Designing a minibinder against a bacterial RNA polymerase sigma subunit

The binder covers a long, mostly helical surface of a bacterial RNA polymerase sigma subunit, where aromatic and aliphatic side chains lie among arginines and other polar residues. All structures and binding outcomes here come from computer predictions, not measurements.

Target sequence, possibly a single domain: MRQLKIIKQVTHRENSFLDKYLNKIGKIKLISTEEEVSLARRIHKGDMEARDCLINANLRFVVSVAKQYQNLGLSLADLINEGNFGLIEAAQRFDEKRGFKFISYAVWWIRQAIMQALAENVRIVRFPLNRIYLINKIKKIITELA

Starting binder sequence: MERKEELRKEFEELYRELMKEFIKQYAKFRKIAKIVDAYFDNGGGGGDDESFKKLKKALKEYEKQQKVVLTIMRELRKIKKILEALQ

Predicted starting complex, target first:
């Protein structure tokens, strides 16, 4: 519970808390495949604590994946936030009976979330051509008035 | 000034054309992603070898198309920096 609050704060307070976040998640112990199966069964029964446990055990993996997408327009903090949403989706959808290890399934959802966020950033963040055009237009008018 | 303005217009056109290509390649990427998702939901549930082979093939195509999309994103970012420098 407390660690999920810290994750949400990192998404709103980028660089000031990122190092603290990384340090805290580095201390969370990995879980075995048998523990993953047990948690998945509890999640299917609506156990939100089991979901949080499975998520927390894999937060370090999200960081590892997110680093692969740096320098494409989103900060590492934003990439981690989007990857964490993917991890949450994976935890809610994972079917332990299908024979996949959770991490193999989770990497798919993490990448999907990050790729979607990157693509949305490309579309939403219009290159400020309108702003540059406007500034140049104003400069020309000022020059003509002088 | 006249040379700087001509370069700016050329890079603006390049940016627009590359953005069109990004949209096209990202749409292809989304189609491949849907195929992979379907194999995770349907094909992987049976555990049979044929379904698993199809999933692995789809994941390989996903990674190839992801590379294409990421390459276009990197080039768009380079052109954006050039346009900022020509301001």
């Amino acid at each position: 519970m407390r660690q999920l609050k810290i994750i949400k704060q990192v998404t709103h307070r980028e660089n000031s808390f990122l190092d603290k976040y990384l340090n805290k998640i580095g201390k969370i112990k990995l879980i075995s495949t048998e523990e993953e199966v047990s948690l998945a069964r509890r999640i299917h029964k609506g156990d939100m604590e089991a979901r949080d446990c499975l998520i927390n055990a894999n937060l370090r993996f999200v960081v590892s994946v997110a680093k692969q997408y740096q320098n494409l327009g989103l900060s590492l903090a934003d990439l981690i936030n989007e990857g964490n949403f993917g991890l949450i989706e994976a935890a809610q959808r994972f079917d332990e009976k299908r024979g996949f290890k959770f991490i193999s399934y989770a990497v798919w959802w993490i990448r999907q979330a990050i790729m979607q966020a990157l693509a949305e950033n490309v579309r939403i963040v219009r290159f400020p051509l309108n702003r540059i055009y406007l500034i140049n237009k104003i400069k020309k008018i000022i020059t003509e008035l002088a | 000034m006249e040379r700087k303005e001509e370069l700016r217009k050329e890079f603006e056109e390049l940016y627009r054309e590359l953005m069109k290509e990004f949209i096209k390649q990202y749409a292809k990427f989304r189609k491949i992603a849907k195929i992979v998702d379907a194999y995770f939901d349907n094909g992987g549930g049976g555990g049979d070898d044929e379904s698993f082979k199809k999933l692995k093939k789809a994941l390989k195509e996903y990674e190839k198309q992801q590379k294409v999309v990421l390459t276009i994103m990197r080039e768009l970012r380079k052109i954006k920096k050039i346009l900022e420098a020509l301001q």

The binder has 87 residues, forming two helices joined by a glycine-rich loop. The loop end lies near target Arg98, Phe100 and Trp108, the middle crosses Met115 and Val122, and the far end reaches Phe127. Each mutant is made from, and compared with, the best design so far, called the working design.

Once Lys34Arg and Arg77Gln are in the sequence, predicted affinity is about the same, so neither is kept. Binder position 34, in the first helix, has no stable contact either way. In the second helix, Gln77 still rests against target Leu72 but lacks the arginine's hydrogen bond to the Asn71 backbone. The binder also shifts on the target.

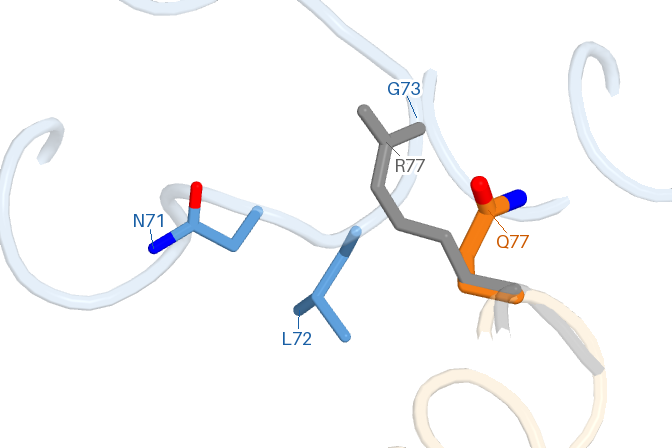
Arg77Gln near target Asn71, Leu72 and Gly73, with the old binder overlaid on the new pose, the old side chain gray, the new one orange and target residues blue. The close-ups each come from a single predicted structure, whose polar contacts are dashed; the text goes by what most predictions agree on, which may be fewer bonds.

Given Leu59Ile and Val69Thr, the mutant is expected to fall short of the working design in binding the target. Binder residue 59 loses its faint contact with target Trp108, and the pose moves. Binder Thr69 still meets target Met115, but its hydroxyl may suit that nonpolar neighbor poorly.

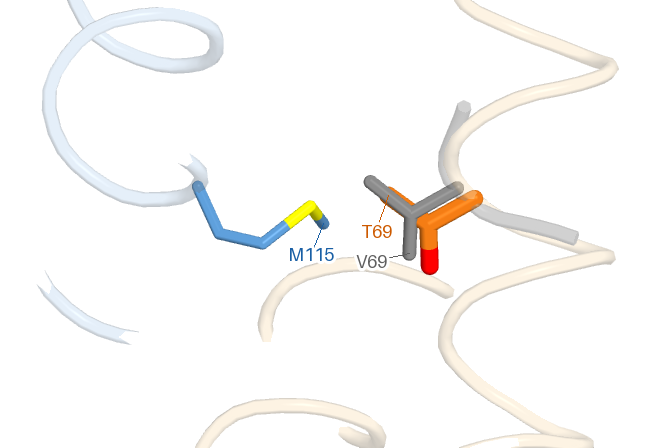
Val69Thr beside target Met115, with the old binder overlaid on the new pose.

Owing to Glu12Leu and Arg77Gln, the complex is predicted to strengthen, and this mutant becomes the working design. Binder Glu12 has no regular partner, whereas Leu12 lies against target Ile132. Gln77 only grazes the target, and binder Asp37 gains a hydrogen bond to target Trp108. Since Arg77Gln brings no gain in its earlier pairing, the hydrophobic leucine is the likelier cause.

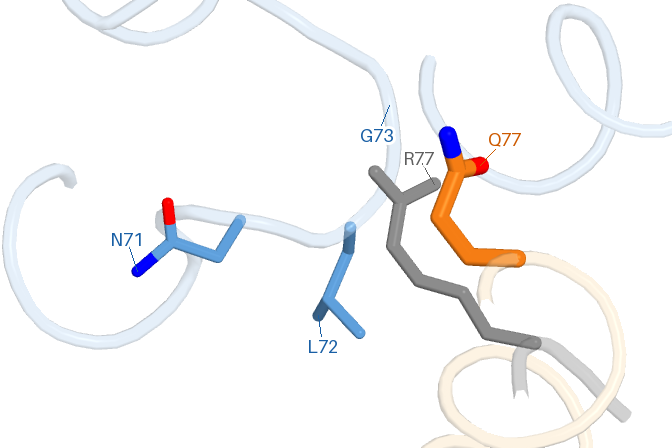
Arg77Gln beside target Asn71, Leu72 and Gly73.

Once Lys9Ile and Met19Lys are added, predicted affinity is higher, and both are carried forward. Binder Lys19 retains the methionine's contact with target Val122, adds packing against Arg123, and hydrogen bonds to the backbones of Val122, Arg123 and Val125. Lysine offers a nonpolar stem and a tip suited to backbone carbonyls, which may outweigh repulsion from nearby target Arg126. Binder position 9 shows no consistent contact in either model.

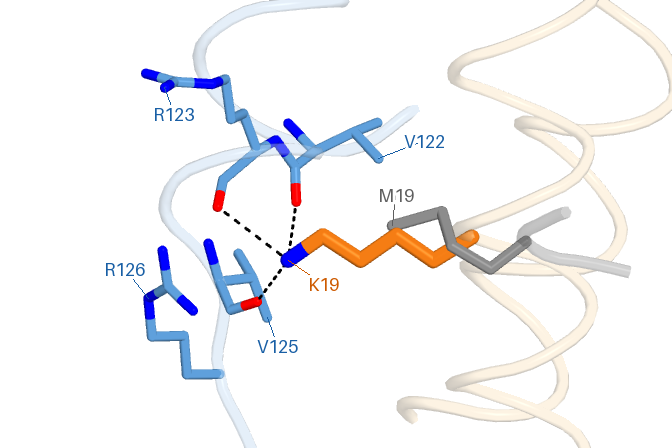
Met19Lys among target Val122, Arg123, Val125 and Arg126.

Given Asp41Glu, Gly44Lys and Gln66Glu, the mutant is expected to surpass the working design in binding, and it takes its place. Binder Glu66 keeps the hydrogen bond to target Tyr69, and its new charge forms a salt bridge with Arg111. Binder Glu41 trades a salt bridge with target Arg93 for hydrogen bonds to Tyr105 and, through its own backbone, Arg98. In the binder's loop, Lys44 merely brushes the target, while Gly45 gains a backbone hydrogen bond with target Arg98. The credit cannot be divided among these mutations.

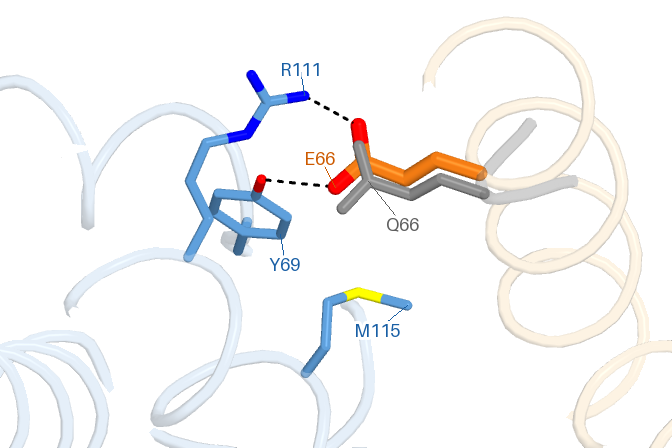
Gln66Glu with target Tyr69, Arg111 and Met115.

With Asp37Phe, Leu59Gln and Met73Leu, the modelled complex holds about as well as before, and the working design stands. Binder Phe37 spreads over target Trp108, Trp109 and Gln112 but gives up the aspartate's hydrogen bond to Trp108, perhaps an even trade. Binder Gln59 still contacts target Trp108, and Leu73, like methionine, meets target Leu72 and Leu118.

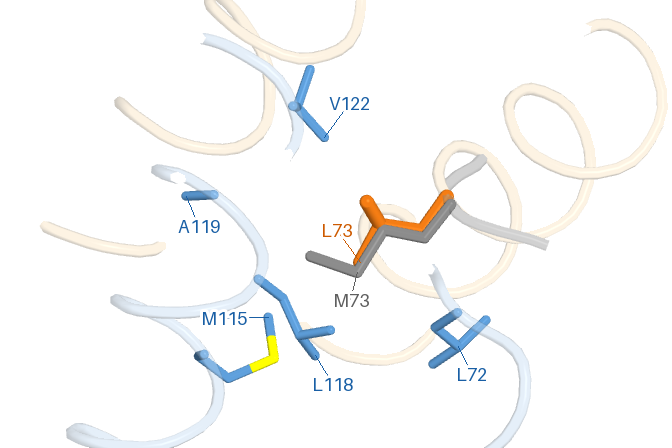
Met73Leu with target Leu72, Met115, Leu118, Ala119 and Val122.

Once Ile23Phe and Leu76Met are in place, computed affinity is essentially unchanged, and neither is adopted. Binder Phe23 reaches target Val122 and Arg123, where isoleucine has no lasting contact, and Met76 settles more fully than leucine against target Val122. The contacts do not explain why this extra packing brings no gain.

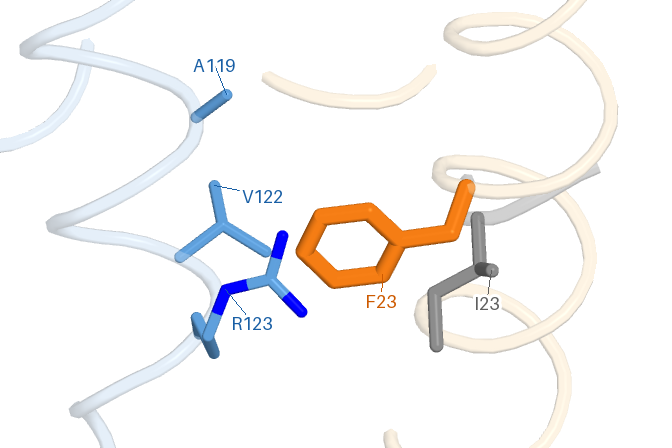
Ile23Phe near target Ala119, Val122 and Arg123.

Given Glu41Trp and Lys80Met, the mutant is expected to bind less well than the working design. Binder Trp41 leans on target Arg93 and Tyr105 but loses the hydrogen bonds to Tyr105 and Arg98, suggesting that bulk is a poor substitute for polar contacts here. Binder residue 80 also moves from target Phe127 to Val125, which may contribute.

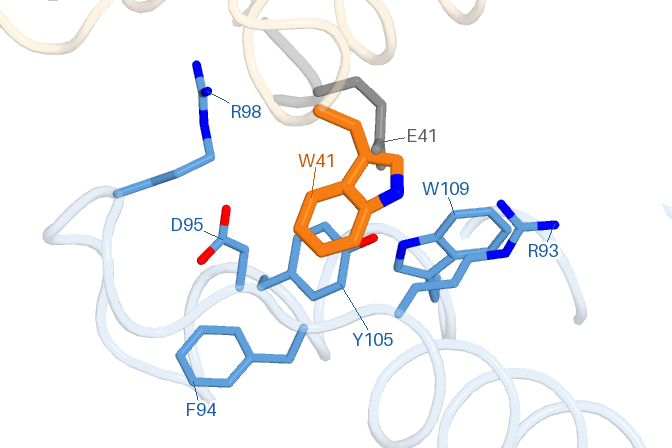
Glu41Trp with target residues including Arg93, Arg98, Tyr105 and Trp109.

With Phe40Leu and Gly45Trp, the complex is predicted to stay about as strong, so the pair is not kept. Binder Phe40 spans target Phe100, Tyr105 and Trp108, whereas leucine reaches only Trp108. Binder Trp45 replaces the glycine's backbone hydrogen bond with packing against target Arg98 and Phe100, possibly compensating for the smaller side chain.

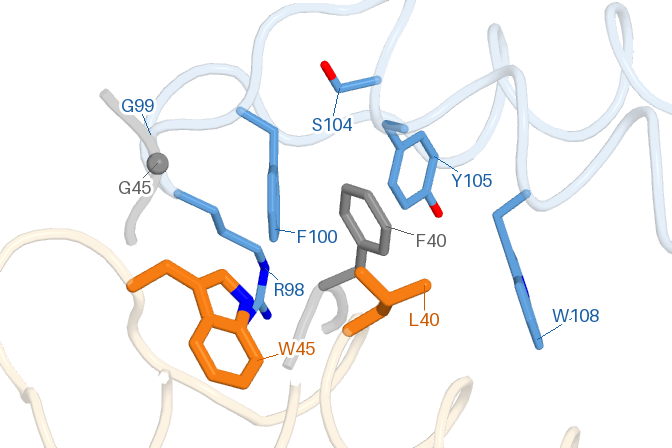
Phe40Leu and Gly45Trp near target Arg98, Phe100, Tyr105 and Trp108.

Once Ala33Tyr and Phe40Gln are in the sequence, predicted affinity is lower. Binder Tyr33 keeps the alanine's contact with target Trp108 and extends to Gln112. Binder Gln40 also touches target Trp108, and its backbone bonds to Arg98, but it leaves Phe100 and Tyr105. A polar amide probably covers this aromatic cluster less well than a phenyl ring.

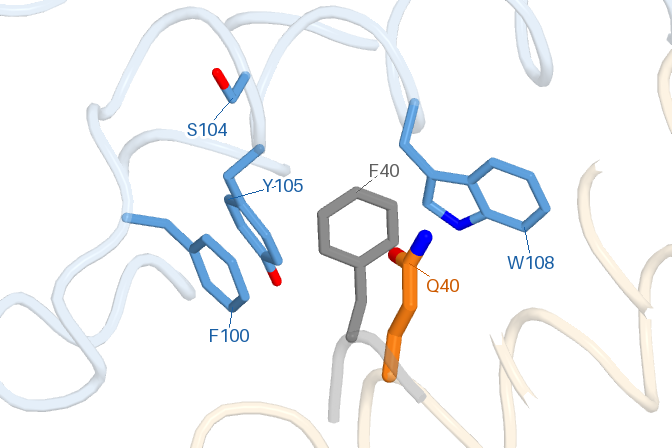
Phe40Gln facing target Phe100, Ser104, Tyr105 and Trp108.

Given Ala33Leu, Phe40Ala and Glu63Asp, the mutant is expected to fall far short of the working design in binding. Binder Asp63 preserves the salt bridge with target Arg111, while residue 33 moves from target Trp108 to Gln112. Binder Ala40 loses all packing against the aromatic cluster. That seems the likeliest cause, since a methyl group cannot fill the space of a ring.

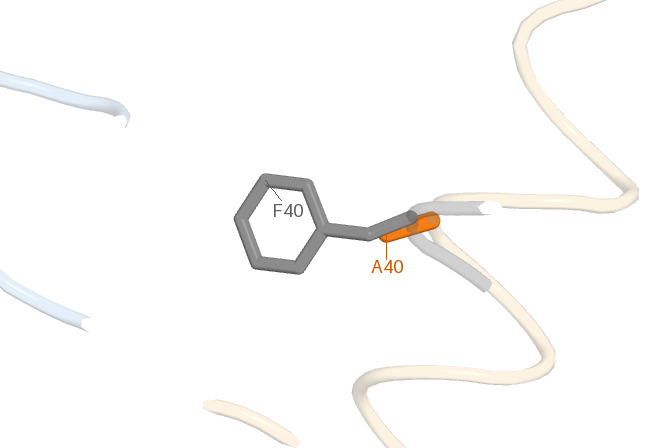
Phe40Ala, with the old binder overlaid on the new pose and no target residue near enough to draw.

Owing to Tyr15Arg and Phe22Met, the complex is predicted to weaken greatly. In the working design, Tyr15 rests on target Phe127 and Phe22 covers target Ala119 and Val122. The mutant cannot be placed reliably, so its contacts are unknown. Removing both rings plausibly loosens the first helix from these nonpolar surfaces, though neither mutation is tested alone.

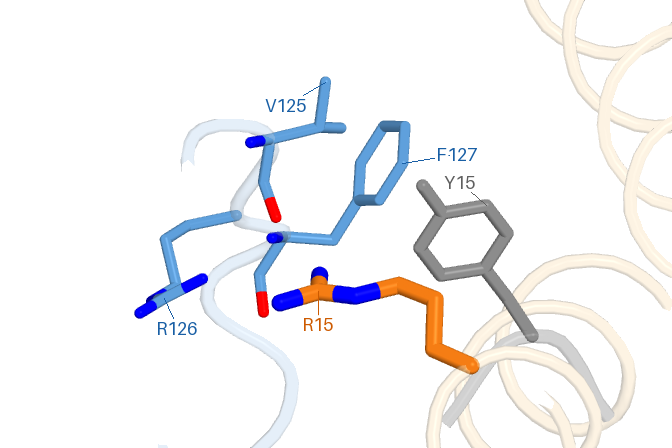
Tyr15Arg near target Val125, Arg126 and Phe127, with the mutant overlaid on the earlier design's pose.

Once Asn42Asp and Gly43Glu are introduced, expected affinity hardly changes, and the working design remains. Binder Asp42 turns a marginal contact with target Arg98 into a salt bridge, while Glu43 loses the glycine's backbone hydrogen bond to it. Other backbone bonds to this arginine move from binder residues 41 and 45 to 39 and 40, suggesting that several arrangements serve equally well.

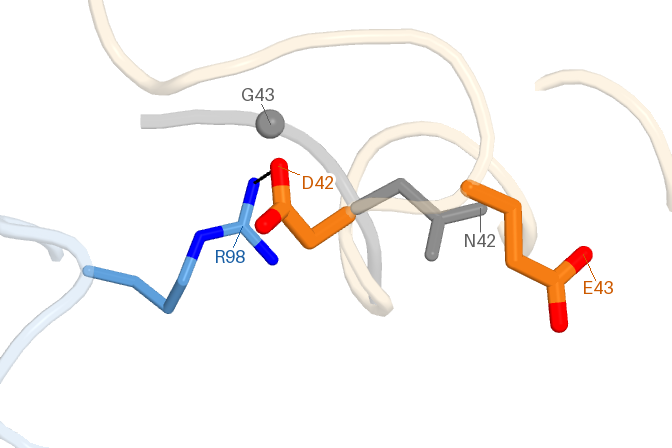
Asn42Asp and Gly43Glu beside target Arg98, with the old binder overlaid on the new pose.

Given Asn42Ala and Gly46Pro, the mutant is expected to roughly equal the working design in binding, and is set aside. Binder Ala42, like asparagine, only skims target Arg98. Binder Pro46 fits against target Gly99 and Phe100, where glycine scarcely reaches Gly99. Losses elsewhere, including the backbone hydrogen bond of binder Gly45, may offset that gain.

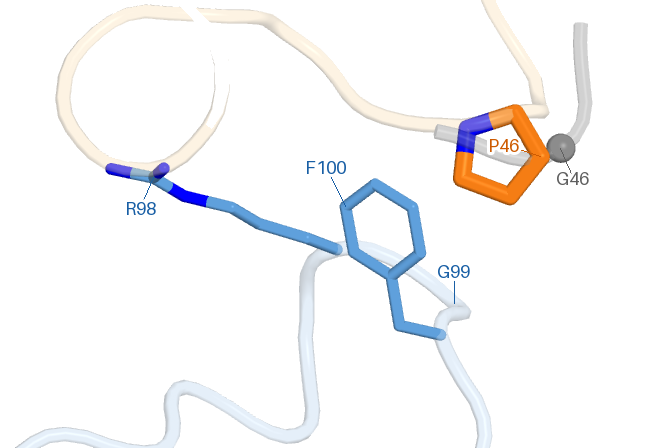
Gly46Pro next to target Arg98, Gly99 and Phe100.

With Glu13Arg and Gly43Ala, the modelled complex is about as stable as before, and neither is retained. Binder position 13 has no settled partner with either charge. Binder Ala43 exchanges a backbone hydrogen bond to target Arg98 for nonpolar contact with Phe100, apparently of similar value.

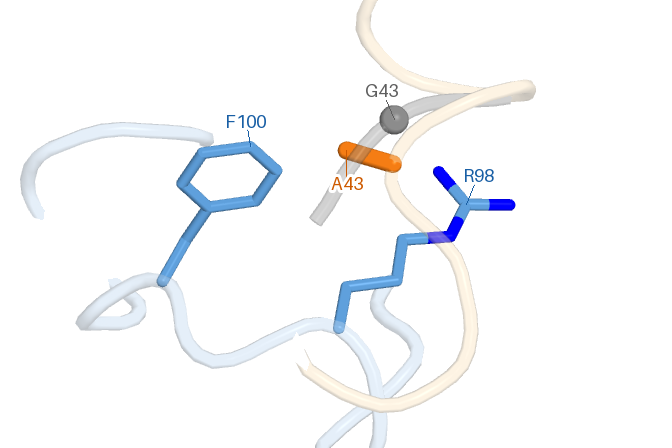
Gly43Ala beside target Arg98 and Phe100.

Once Phe40Tyr and Lys80Gln are present, predicted affinity is much the same, leaving the working design in place. Binder Tyr40 covers target Phe100, Tyr105 and Trp108 just as phenylalanine does, consistent with the ring being what matters. Binder Gln80 maintains the lysine's contact with target Phe127, so a positive charge seems unnecessary there.

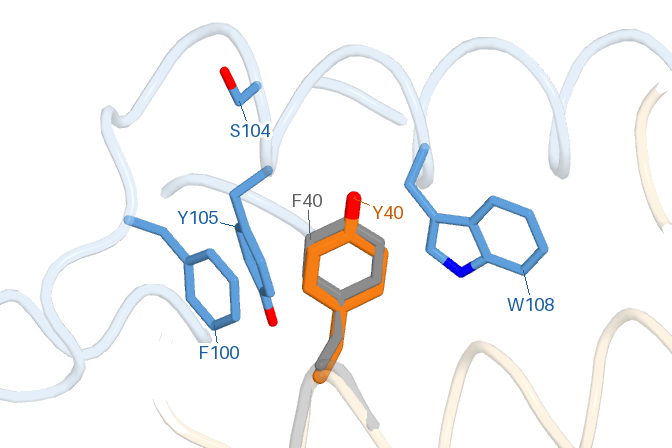
Phe40Tyr facing target Phe100, Ser104, Tyr105 and Trp108.

Given Glu41Asp, Arg74Lys and Leu76Ala, the mutant is expected to bind more weakly than the working design. Binder Asp41 keeps the hydrogen bond to target Tyr105 and regains the Arg93 salt bridge, but loses its backbone bond to Arg98. Binder Lys74 still meets target Leu72, and residue 76 still only grazes target Val122. Farther away, binder Lys19 loses its hold on target Val122, which may matter, but the local contacts offer no clear explanation.

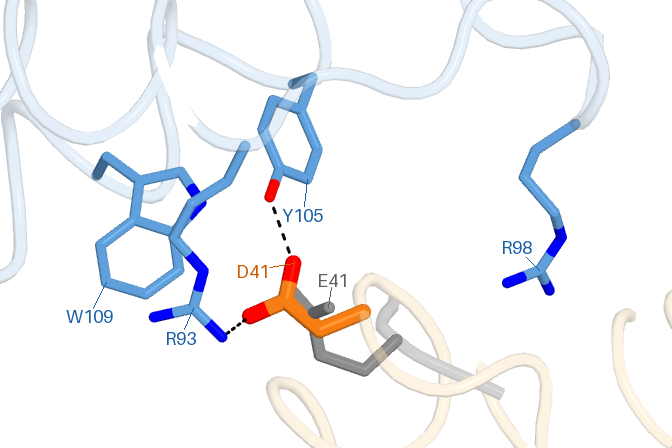
Glu41Asp with target Arg93, Arg98, Tyr105 and Trp109.

Owing to Ile9Val, Glu41Val and Leu76Phe, the complex is predicted to weaken. In the current working design, Ile9 reaches target Ile132 and Asn136, contacts the shorter valine loses. Binder Val41 keeps its backbone bond to target Arg98 but has no polar side chain for Tyr105. These losses may outweigh the fuller packing of binder Phe76 against target Val122 and Val125.

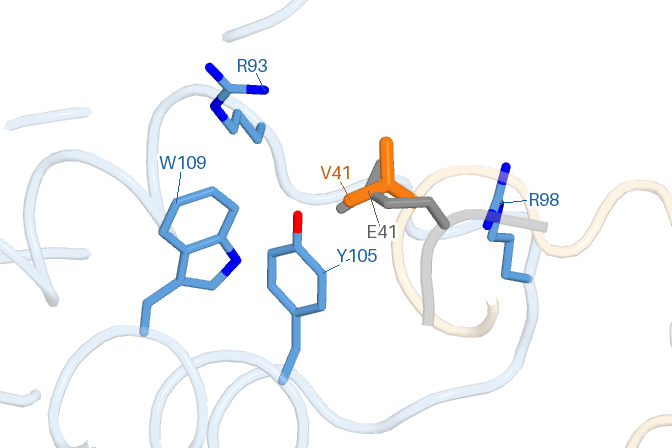
Glu41Val with target Arg93, Arg98, Tyr105 and Trp109.

Once Glu13Arg, Phe22Leu and Arg30Lys are in the sequence, predicted affinity is lower. Binder Leu22 holds target Val122 but no longer covers Ala119, and binder Lys30 loses the arginine's hydrogen bond to target Gln112. Binder Arg13 again finds no stable partner, so the other two mutations are the likelier causes.

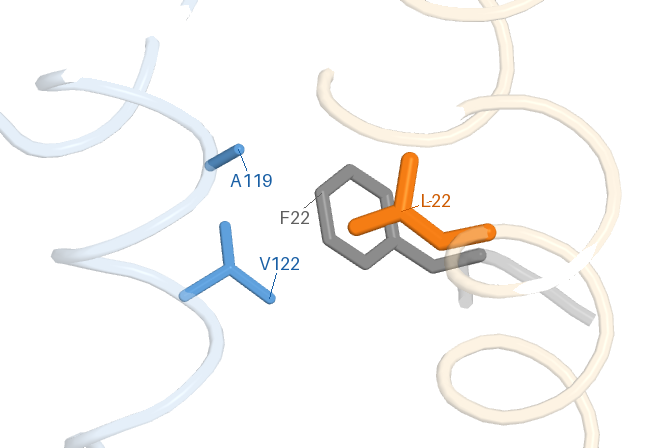
Phe22Leu beside target Ala119 and Val122.

The best design overall carries Lys9Ile, Glu12Leu, Met19Lys, Asp41Glu, Gly44Lys, Gln66Glu and Arg77Gln. It is predicted to bind far better than the starting binder, and its interface is modelled with confidence.

Final binder sequence: MERKEELRIEFLELYRELKKEFIKQYAKFRKIAKIVDAYFENGKGGGDDESFKKLKKALKEYEKQEKVVLTIMRELQKIKKILEALQ

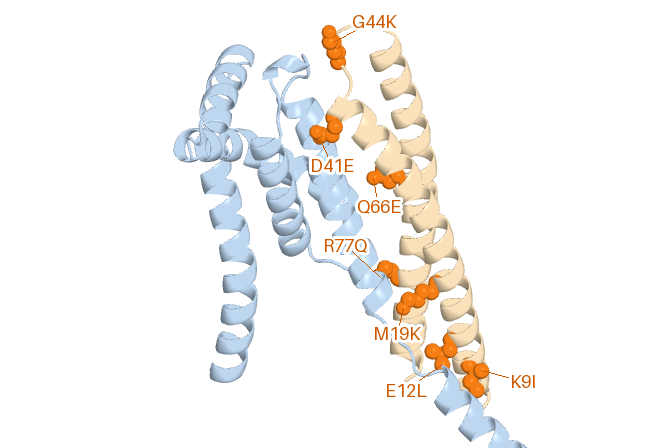
The whole final complex, with the target pale blue, the binder pale orange and side chains that differ from the start as orange spheres.

Because mutations always come in groups, the preferences of individual positions are inferences. The predictions favor an aromatic ring at binder position 40 against target Phe100, Tyr105 and Trp108. Phenylalanine or tyrosine serves, and leucine is tolerated alongside Gly45Trp. They also favor keeping binder Tyr15 on target Phe127 and binder Phe22 over target Ala119 and Val122, with sizeable aliphatic side chains at binder positions 9 and 12 near target Ile132.

Around this nonpolar core, the predictions favor well-placed polar groups: binder Lys19 for the target backbone around Val122, binder Glu41 for target Tyr105, and acids at binder positions 63 and 66 for target Arg111. The binder's loop tolerates varied substitutions, and extra packing does not guarantee a gain. The changes the predictions argue against are a small or polar aliphatic residue at binder position 40, loss of the rings at 15 and 22, hydrophobic replacements for Glu41, and possibly a polar residue at binder position 69 against target Met115.